# Shaping a minibinder against a plant 60S acidic ribosomal protein

How does a binder cover a surface where greasy and polar groups lie side by side? The target, a member of the 60S acidic ribosomal protein family from flowering plants (Mesangiospermae), presents strands that mix valines with serines, followed by a glycine-rich stretch and a charged tail. Burying its hydrocarbon is generally favorable, whereas any polar group taken out of water needs a new partner.

Target sequence: MGVFSFVCKSKGGEWTAKQHEGDLEASASSTYDLQRKLVQTALSADSSGGVQSSFSLVSPTSAVFVVVIGGGGGGGFAAGGGREEEGRI

Starting minibinder, 79 residues: LSPAFLALLRIIYRLSVDVLRELGVEIRSKSFREESPTRISYRIDVPYARYRSWIEGNVLTNITDFADGTVHERTRREQ

This is the structural model for those sequences.
Amino acid sequence: MGVFSFVCKSKGGEWTAKQHEGDLEASASSTYDLQRKLVQTALSADSSGGVQSSFSLVSPTSAVFVVVIGGGGGGGFAAGGGREEEGRI
Amino acid sequence: LSPAFLALLRIIYRLSVDVLRELGVEIRSKSFREESPTRISYRIDVPYARYRSWIEGNVLTNITDFADGTVHERTRREQ
């Protein structure tokens, strides 16, 4: 099971993410694109299973994003089930 | 409910608290509760918002109530 944790910050219309206790980074012009990039980056580093992720705002310009890959033993995402953000945001 | 799903909520809580402290934001109250293997929740109250998140069954729900009246809700289902 791989766990990838990111602190995300917004500046000038650009979101950047830095891995907590790691070297992975990404940036994007939207939180949706940022989440996609971070999941792809995590999958490149760990391809052991399905993906679960959650994006949480901590302030208007700061967020936490966590990706978990291959969290076996109790079940996981169904095929095609990994939604990173609902349409209400 | 998978160990990965439970780990998500616990990690989000811990990092959210750390980020708030890094920003210098006063945390008015916070709690993390594990009522059962299938009912886990946290709450964080700050001057400008209340953050609530919980797992009930295979559904994770996040709600943020900003002091300006804005509400963000996100729901996620593990299948």
């Amino acid at each position: 099971m791989g766990v990838f944790s990111f602190v995300c910050k917004s500046k000038g219309g650009e979101w950047t993410a830095k891995q907590h206790e790691g070297d992975l980074e990404a940036s994007a012009s939207s939180t949706y694109d940022l989440q996609r990039k971070l999941v792809q980056t995590a999958l490149s580093a760990d391809s052991s299973g399905g993906v679960q992720s959650s994006f949480s705002l901590v302030s208007p310009t700061s967020a936490v994003f966590v990706v978990v890959i291959g969290g076996g033993g109790g079940g996981g995402f169904a095929a095609g089930g990994g939604r990173e953000e609902e349409g209400r945001i | 409910l998978s160990p990965a799903f439970l780990a998500l909520l616990r990690i989000i809580y811990r990092l959210s608290v750390d980020v708030l402290r890094e920003l210098g934001v006063e945390i008015r109250s916070k709690s993390f509760r594990e009522e059962s293997p299938t009912r886990i929740s946290y709450r964080i109250d700050v001057p400008y918002a209340r953050y609530r998140s919980w797992i009930e069954g295979n559904v994770l729900t996040n709600i943020t109530d900003f002091a300006d009246g804005t509400v963000h809700e996100r729901t996620r289902r593990e299948q």

All structures and binding outcomes here come from computation, and none has been measured. Each step is compared with the parent sequence, meaning the best design up to that point. Target residues are marked as such; all others belong to the binder.

## The N-terminus and helix 1

Problem 1. Is the Ser2Arg variant going to bind the target worse?

Solution. No, it is predicted to bind about equally. Ser2, in the opening loop, hydrogen-bonds to target Gln52, while arginine finds no lasting partner. Phe5 gains contact with target Phe77, and Ala4 leaves target Val68. The serine's bond seems dispensable, and the parent sequence stands.

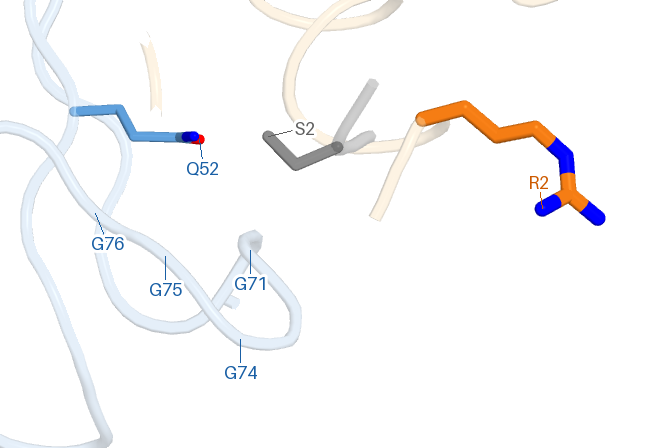
Ser2Arg near target Gln52 and Gly71, with the old side chain gray, the new one orange and target residues blue. Throughout, dashed lines are the polar contacts of just the one model drawn; the text goes by what most predictions agree on, which may be fewer bonds.

Problem 2. Rank Ser16Asp against the parent sequence: which binds more strongly?

Solution. The parent sequence is predicted to, and it stays. Ser16, on helix 1, grazes target Val58 and Val64. The aspartate variant cannot be placed reliably, so its contacts are unknown, though burying a charge beside valines is a plausible penalty.

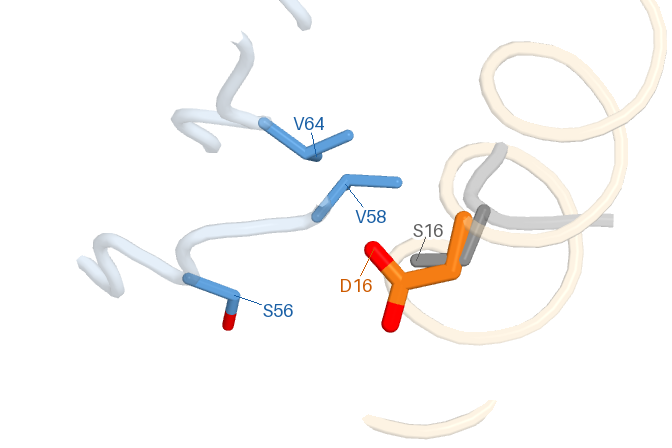
Ser16Asp with target Ser56, Val58 and Val64.

Problem 3. If Leu1Val/Ser2Arg were made, would it lose grip on the target?

Solution. No, its modelled grip stays about the same, and neither mutation is kept. Neither residue at position 1 settles against the target. Position 2 trades its hydrogen bond to target Gln52 for one to the backbone of target Gly72, and Ala4 again leaves target Val68.

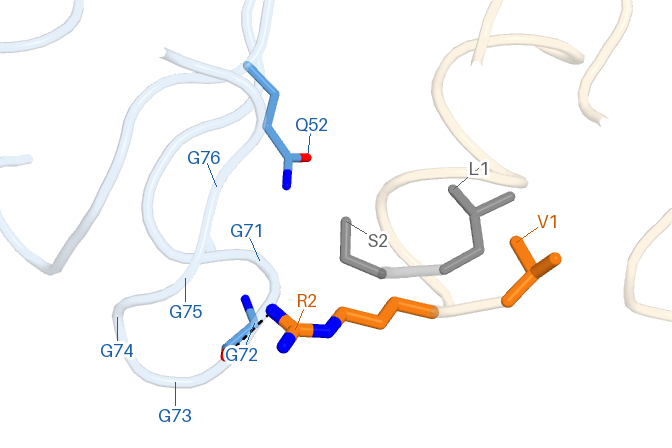
Leu1Val/Ser2Arg with target Gln52 and Gly71 through Gly76.

## Around target Val58 and Lys9

Problem 4. Is Tyr51Ile going to weaken binding?

Solution. No, predicted binding is far better, and the mutation enters the parent sequence. On strand 3, Tyr51 rests against target Val58 and hydrogen-bonds to its backbone. Isoleucine keeps only the nonpolar contact, but Thr64 now meets target Leu57 and bonds to its backbone, while Arg74 loses its bond to the backbone of target Phe55. A compact hydrophobic side chain may let the neighboring strand seat better.

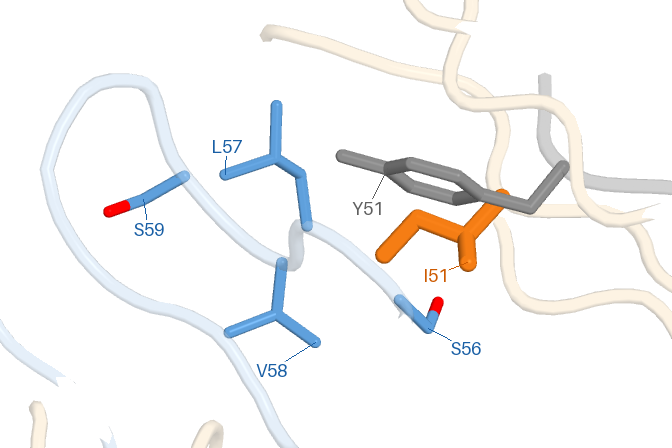
Tyr51Ile with target Ser56, Leu57, Val58 and Ser59.

Problem 5. Which binds more strongly, Ile51Asn or the parent sequence?

Solution. The parent sequence, by a wide predicted margin, so Ile51 stays. Asparagine gives up target Val58 and only brushes target Ser56, and Thr64 loses its hold on target Leu57. Being smaller than tyrosine is apparently not enough: the side chain here probably has to be nonpolar too.

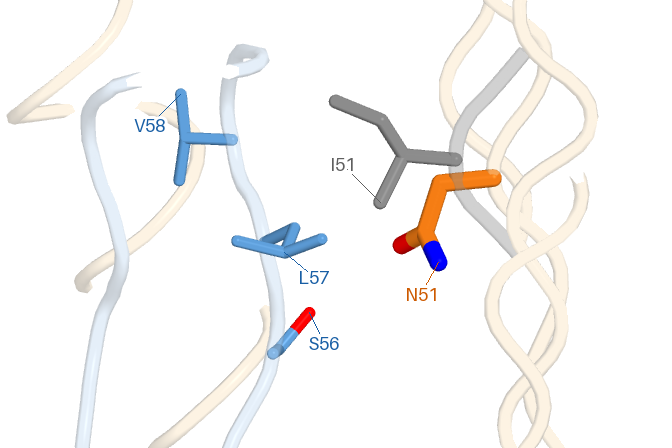
Ile51Asn with target Ser56, Leu57 and Val58.

Problem 6. Would Leu23Thr loosen the binder's grip?

Solution. No, the computed grip is much the same, and the mutation is set aside. Leu23, on helix 1, lies just within reach of target Lys9 and Ser62, and threonine only skims that lysine. There seems to be little here for either side chain to hold.

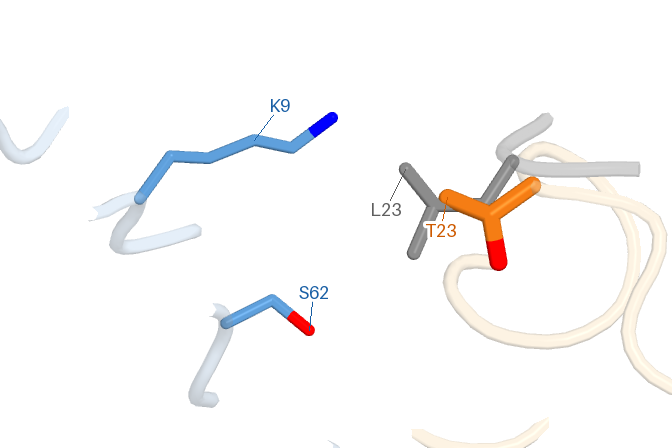
Leu23Thr with target Lys9 and Ser62.

Problem 7. Is Leu23Glu/Glu78Leu going to bind worse?

Solution. No, it is predicted to bind better, and both mutations carry forward. Glu23 turns glancing contacts into a salt bridge with target Lys9 and a hydrogen bond to target Ser62. In the terminal loop, Glu78 grazes target Gln52 and Gly73, whereas leucine grazes target Gln52 and Ser53; the Gln79 backbone gains a bond to target Gln52. The charge pair is an attractive explanation, but neither mutation is tested alone.

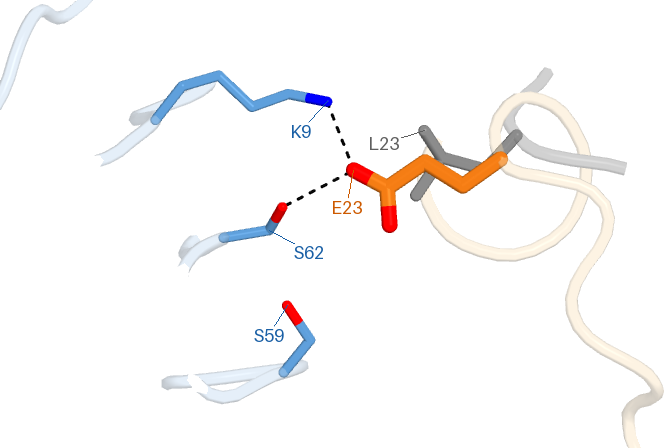
Leu23Glu with target Lys9, Ser59 and Ser62.

Problem 8. Rank Tyr48Asp against the parent sequence: which is stronger?

Solution. Neither; they look equivalent in the model, and Tyr48 stays. This loop tyrosine bonds to the backbone of target Val58 and leans on target Ser59, while aspartate makes no persistent contact. Packing also lapses between Thr64 and target Leu57, and between Arg74 and target Glu84. The contacts do not explain why these losses are tolerated.

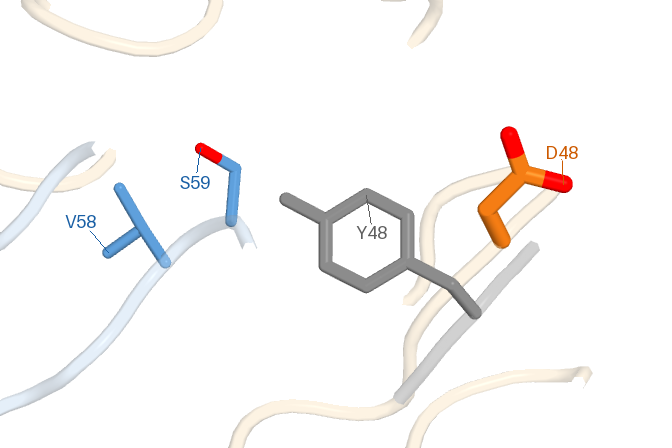
Tyr48Asp with target Val58 and Ser59.

## The face of helix 1

Problem 9. If Leu15Tyr/Arg74Glu were made, would it lose grip?

Solution. Yes, its grip is expected to loosen, and the pair is dropped. Tyr15 keeps leucine's contacts with target Val7, His20 and Val64 and adds target Ser5 and Phe6. On strand 5, Glu74 forfeits arginine's salt bridge to target Glu84 and hydrogen bond to target Gln35. Thr64 also loses packing against target Leu57. Charge reversal near the acidic tail, crowding by tyrosine, or both could be responsible.

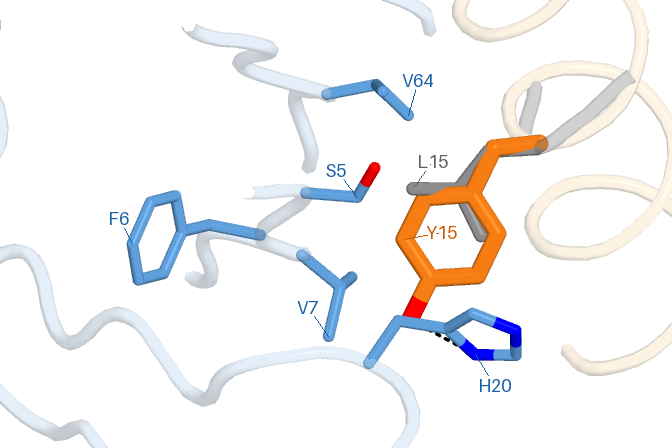
Leu15Tyr with target Ser5, Phe6, Val7, His20 and Val64.

Problem 10. Is the Ile12Gln variant going to bind worse?

Solution. No, its predicted binding is better, and Gln12 joins the parent sequence. Isoleucine spreads across target Ser54, Phe55, Ser56, Val64 and Val66. Glutamine lies against target Ser56 and hydrogen-bonds to target Ser54. Asn62 gains a bond to the backbone of target Phe55 and Leu78 settles onto target Gln52, though Leu8 leaves target Val66. An amide probably suits this spot because it gives a covered hydroxyl a partner.

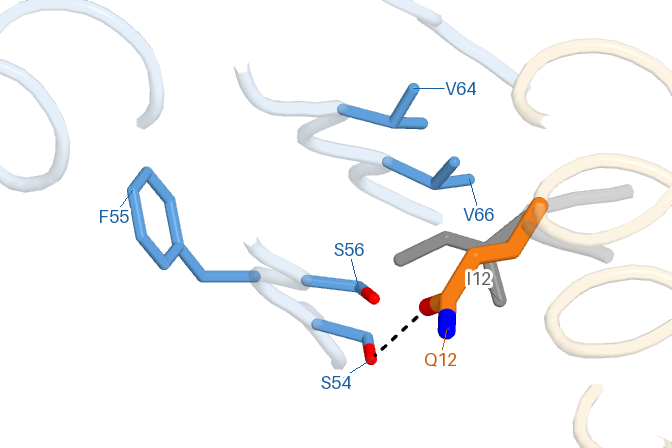
Ile12Gln with target Ser54, Phe55, Ser56, Val64 and Val66.

Problem 11. Which holds the target more strongly, Leu20Met or the parent sequence?

Solution. Neither has a predicted edge, so Leu20 remains. Both side chains cover target Val58, as befits a swap between similar hydrophobic residues. Ala7, Leu8 and Tyr48 pick up contacts with target Met1, Val66 and Val58 respectively, while Leu78 slips off target Gln52.

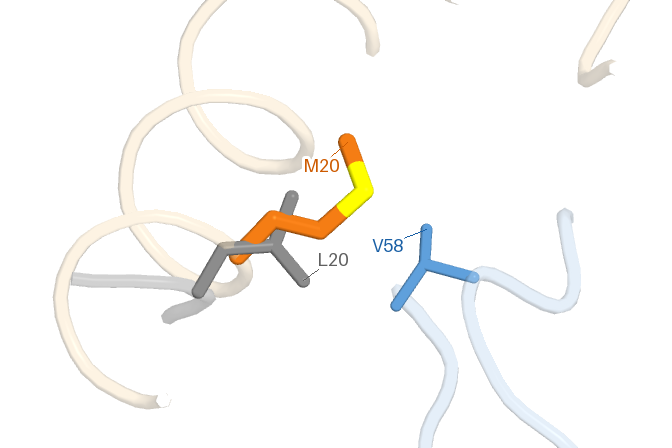
Leu20Met with target Val58.

## Strands 4 and 5

Problem 12. Would Leu60Phe cost the binder some grip?

Solution. Yes, the modelled grip loosens, and Leu60 is retained. Either residue on strand 4 sits against target Ser54, but with phenylalanine, Thr64 and His72 lose packing against target Leu57 and Ile89 respectively, and Arg74 loses its salt bridge to target Glu86. The larger ring may nudge the sheet out of position.

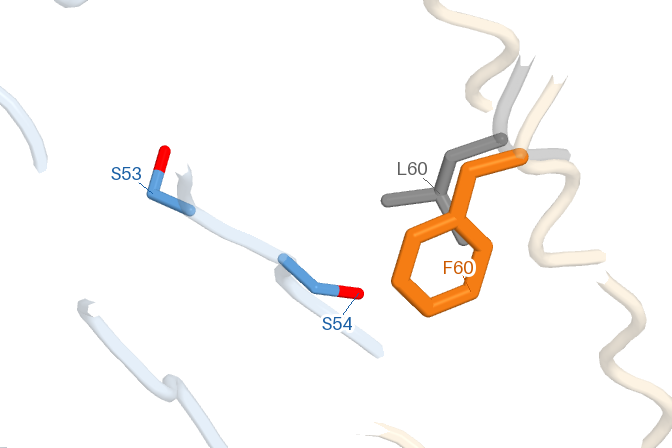
Leu60Phe with target Ser53 and Ser54.

Problem 13. Is Asn62Trp going to bind the target worse?

Solution. Yes, far worse by prediction, so Asn62 stays. From strand 4, asparagine hydrogen-bonds to target Ser54 and the backbone of target Phe55. Tryptophan keeps the latter bond and lies against that phenylalanine, but abandons the serine. Despite some new packing elsewhere, Glu73, Arg74 and Leu78 lose links to target Gly87, Glu84 and Gln52 respectively. A small polar group appears to fit where a bulky ring disrupts its surroundings.

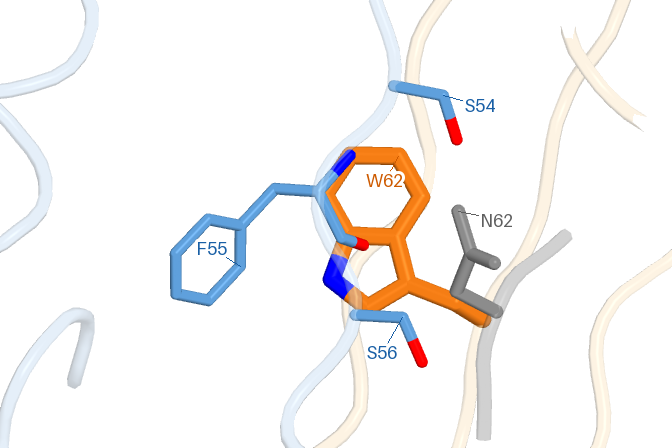
Asn62Trp with target Ser54, Phe55 and Ser56.

Problem 14. Rank Glu73Asn against the parent sequence: which binds more strongly?

Solution. Neither; the predictions are comparable, and the parent sequence stands. The backbone hydrogen bond at this strand 5 position moves from target Gly87 to target Glu85. His72 leaves target Ile89, and Arg74 loses its salt bridges to target Glu84 and Glu86. The target's tail may have several similarly good arrangements.

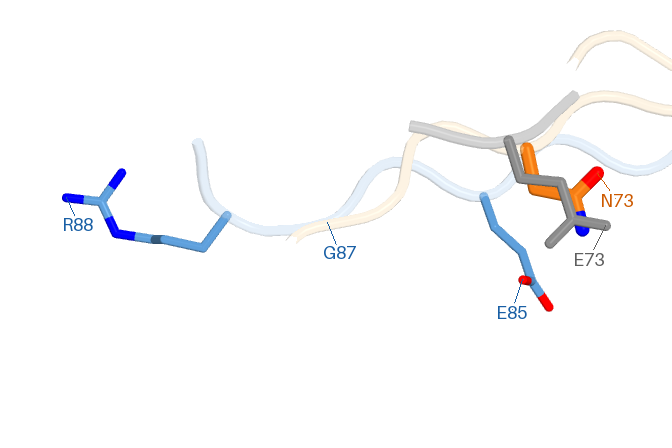
Glu73Asn with target Glu85, Gly87 and Arg88.

Problem 15. If Glu73Asp were made, would its grip slacken?

Solution. No, the expected grip is about the same, and Glu73 stays. Aspartate loses the backbone pairing with target Gly87 and merely skirts target Arg83 and Glu84. His72 again leaves target Ile89, while Tyr48 gains packing against target Val58. This too suggests that exact pairing with the tail matters little.

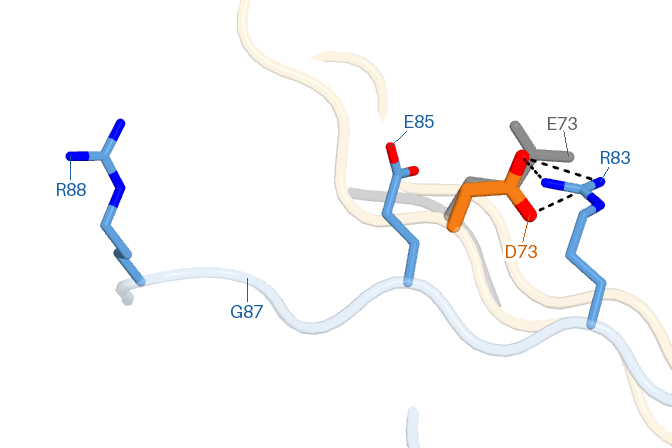
Glu73Asp with target Arg83, Glu85, Gly87 and Arg88.

Problem 16. Is Arg76Ser going to weaken binding?

Solution. No, computed binding is about equal, and the mutation is not kept. Arg76, on strand 5, bonds to target Ser53, lies along target Arg83 and forms a salt bridge with target Glu84. Serine retains only a faint touch on target Ser53. Other links to the tail lapse, while Asn62 and Arg74 gain packing against target Phe55 and Gly82 respectively. The contacts alone do not account for the tie.

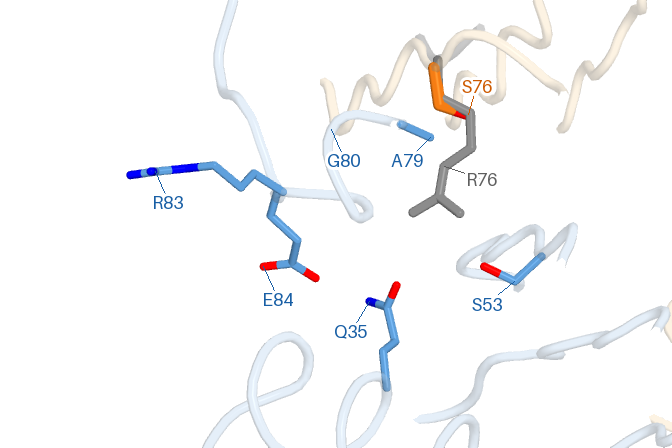
Arg76Ser with target Gln35, Ser53, Arg83 and Glu84.

## Leucines along helix 1

Problem 17. Which binds more strongly, Leu8Ala/Leu78Ser or the parent sequence?

Solution. The parent sequence is predicted to be stronger and is retained. Leu8 spans target Gln52, Ser53, Ser54 and Val68, whereas alanine reaches only target Val66. Position 78 drifts from target Gln52 toward the glycine-rich stretch. The binder shifts, making new contacts through Ser2 and Ala4 but pulling Ile11 off target Val3 and Val66. Lost nonpolar bulk is a likely cause, though neither mutation can be singled out.

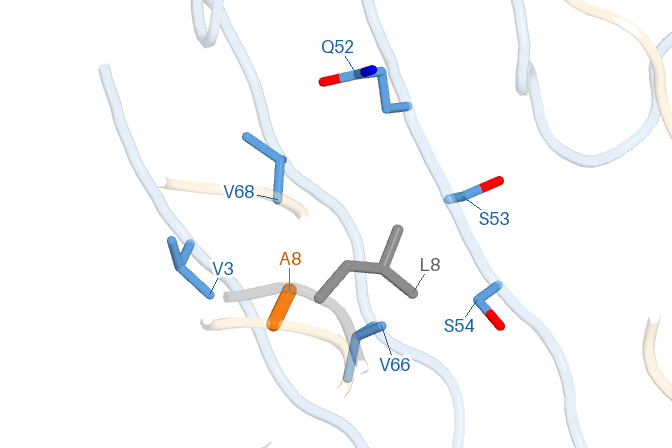
Leu8Ala with target Val3, Gln52, Ser53, Ser54, Val66 and Val68.

Problem 18. Would the Leu15Gln variant lose grip on the target?

Solution. No, its predicted grip is essentially unchanged, and Leu15 stays. Glutamine preserves the contacts with target Val7, His20 and Val64 and turns the one with target Ser5 into a hydrogen bond. Leu8 also regains target Val66. The new bond may roughly repay the cost of taking an amide out of water.

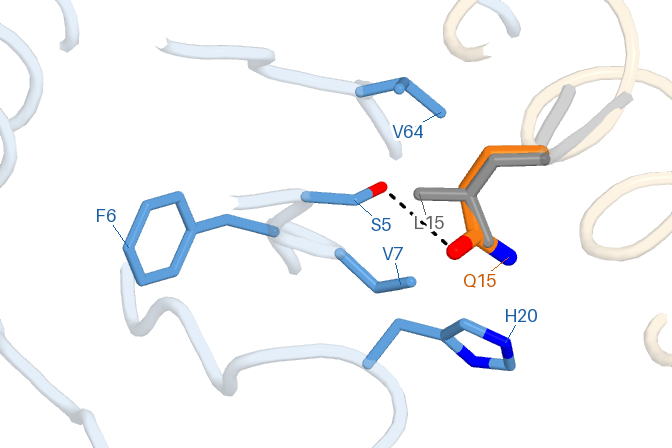
Leu15Gln with target Ser5, Phe6, Val7, His20 and Val64.

## The whole interface

The best design overall carries Ile12Gln/Leu23Glu/Tyr51Ile/Glu78Leu. It is predicted to bind far better than the starting design, and its interface is modelled with confidence.

Final sequence: LSPAFLALLRIQYRLSVDVLREEGVEIRSKSFREESPTRISYRIDVPYARIRSWIEGNVLTNITDFADGTVHERTRRLQ

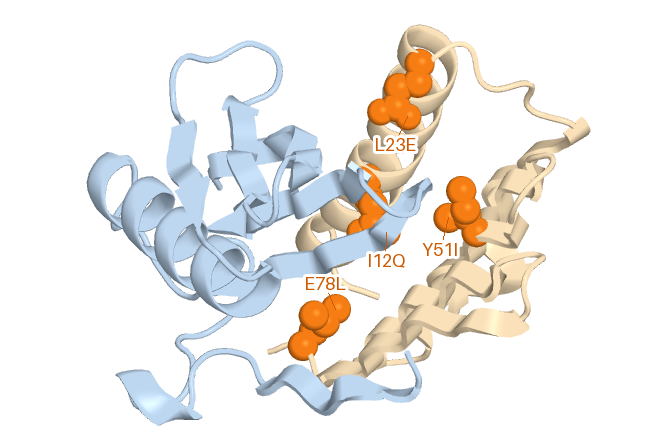
The final complex, with the target pale blue, the binder pale orange and the side chains that differ from the start as orange spheres.

The predictions favor a binder that matches this target patch by patch. Target Val58 is best met by compact hydrophobic side chains: isoleucine at 51, with leucine or methionine at 20. Target Ser54 favors the amides of Gln12 and Asn62, while Thr64 bonds to the backbone further along the same strand. Glu23, opposite target Lys9, is favored together with Leu78, and the evidence for keeping Leu8 likewise comes paired with Leu78.

Positions 2, 48, 73 and 76 tolerate the replacements tried, and position 15 accepts leucine or glutamine. The predictions argue against aspartate at 16, asparagine or tyrosine at 51, large rings at 60 and 62, tyrosine at 15 combined with glutamate at 74, and shrinking 8 and 78 together. Above all, they favor snug hydrocarbon against target Val58 and modestly sized hydrogen-bonding partners for target Ser54.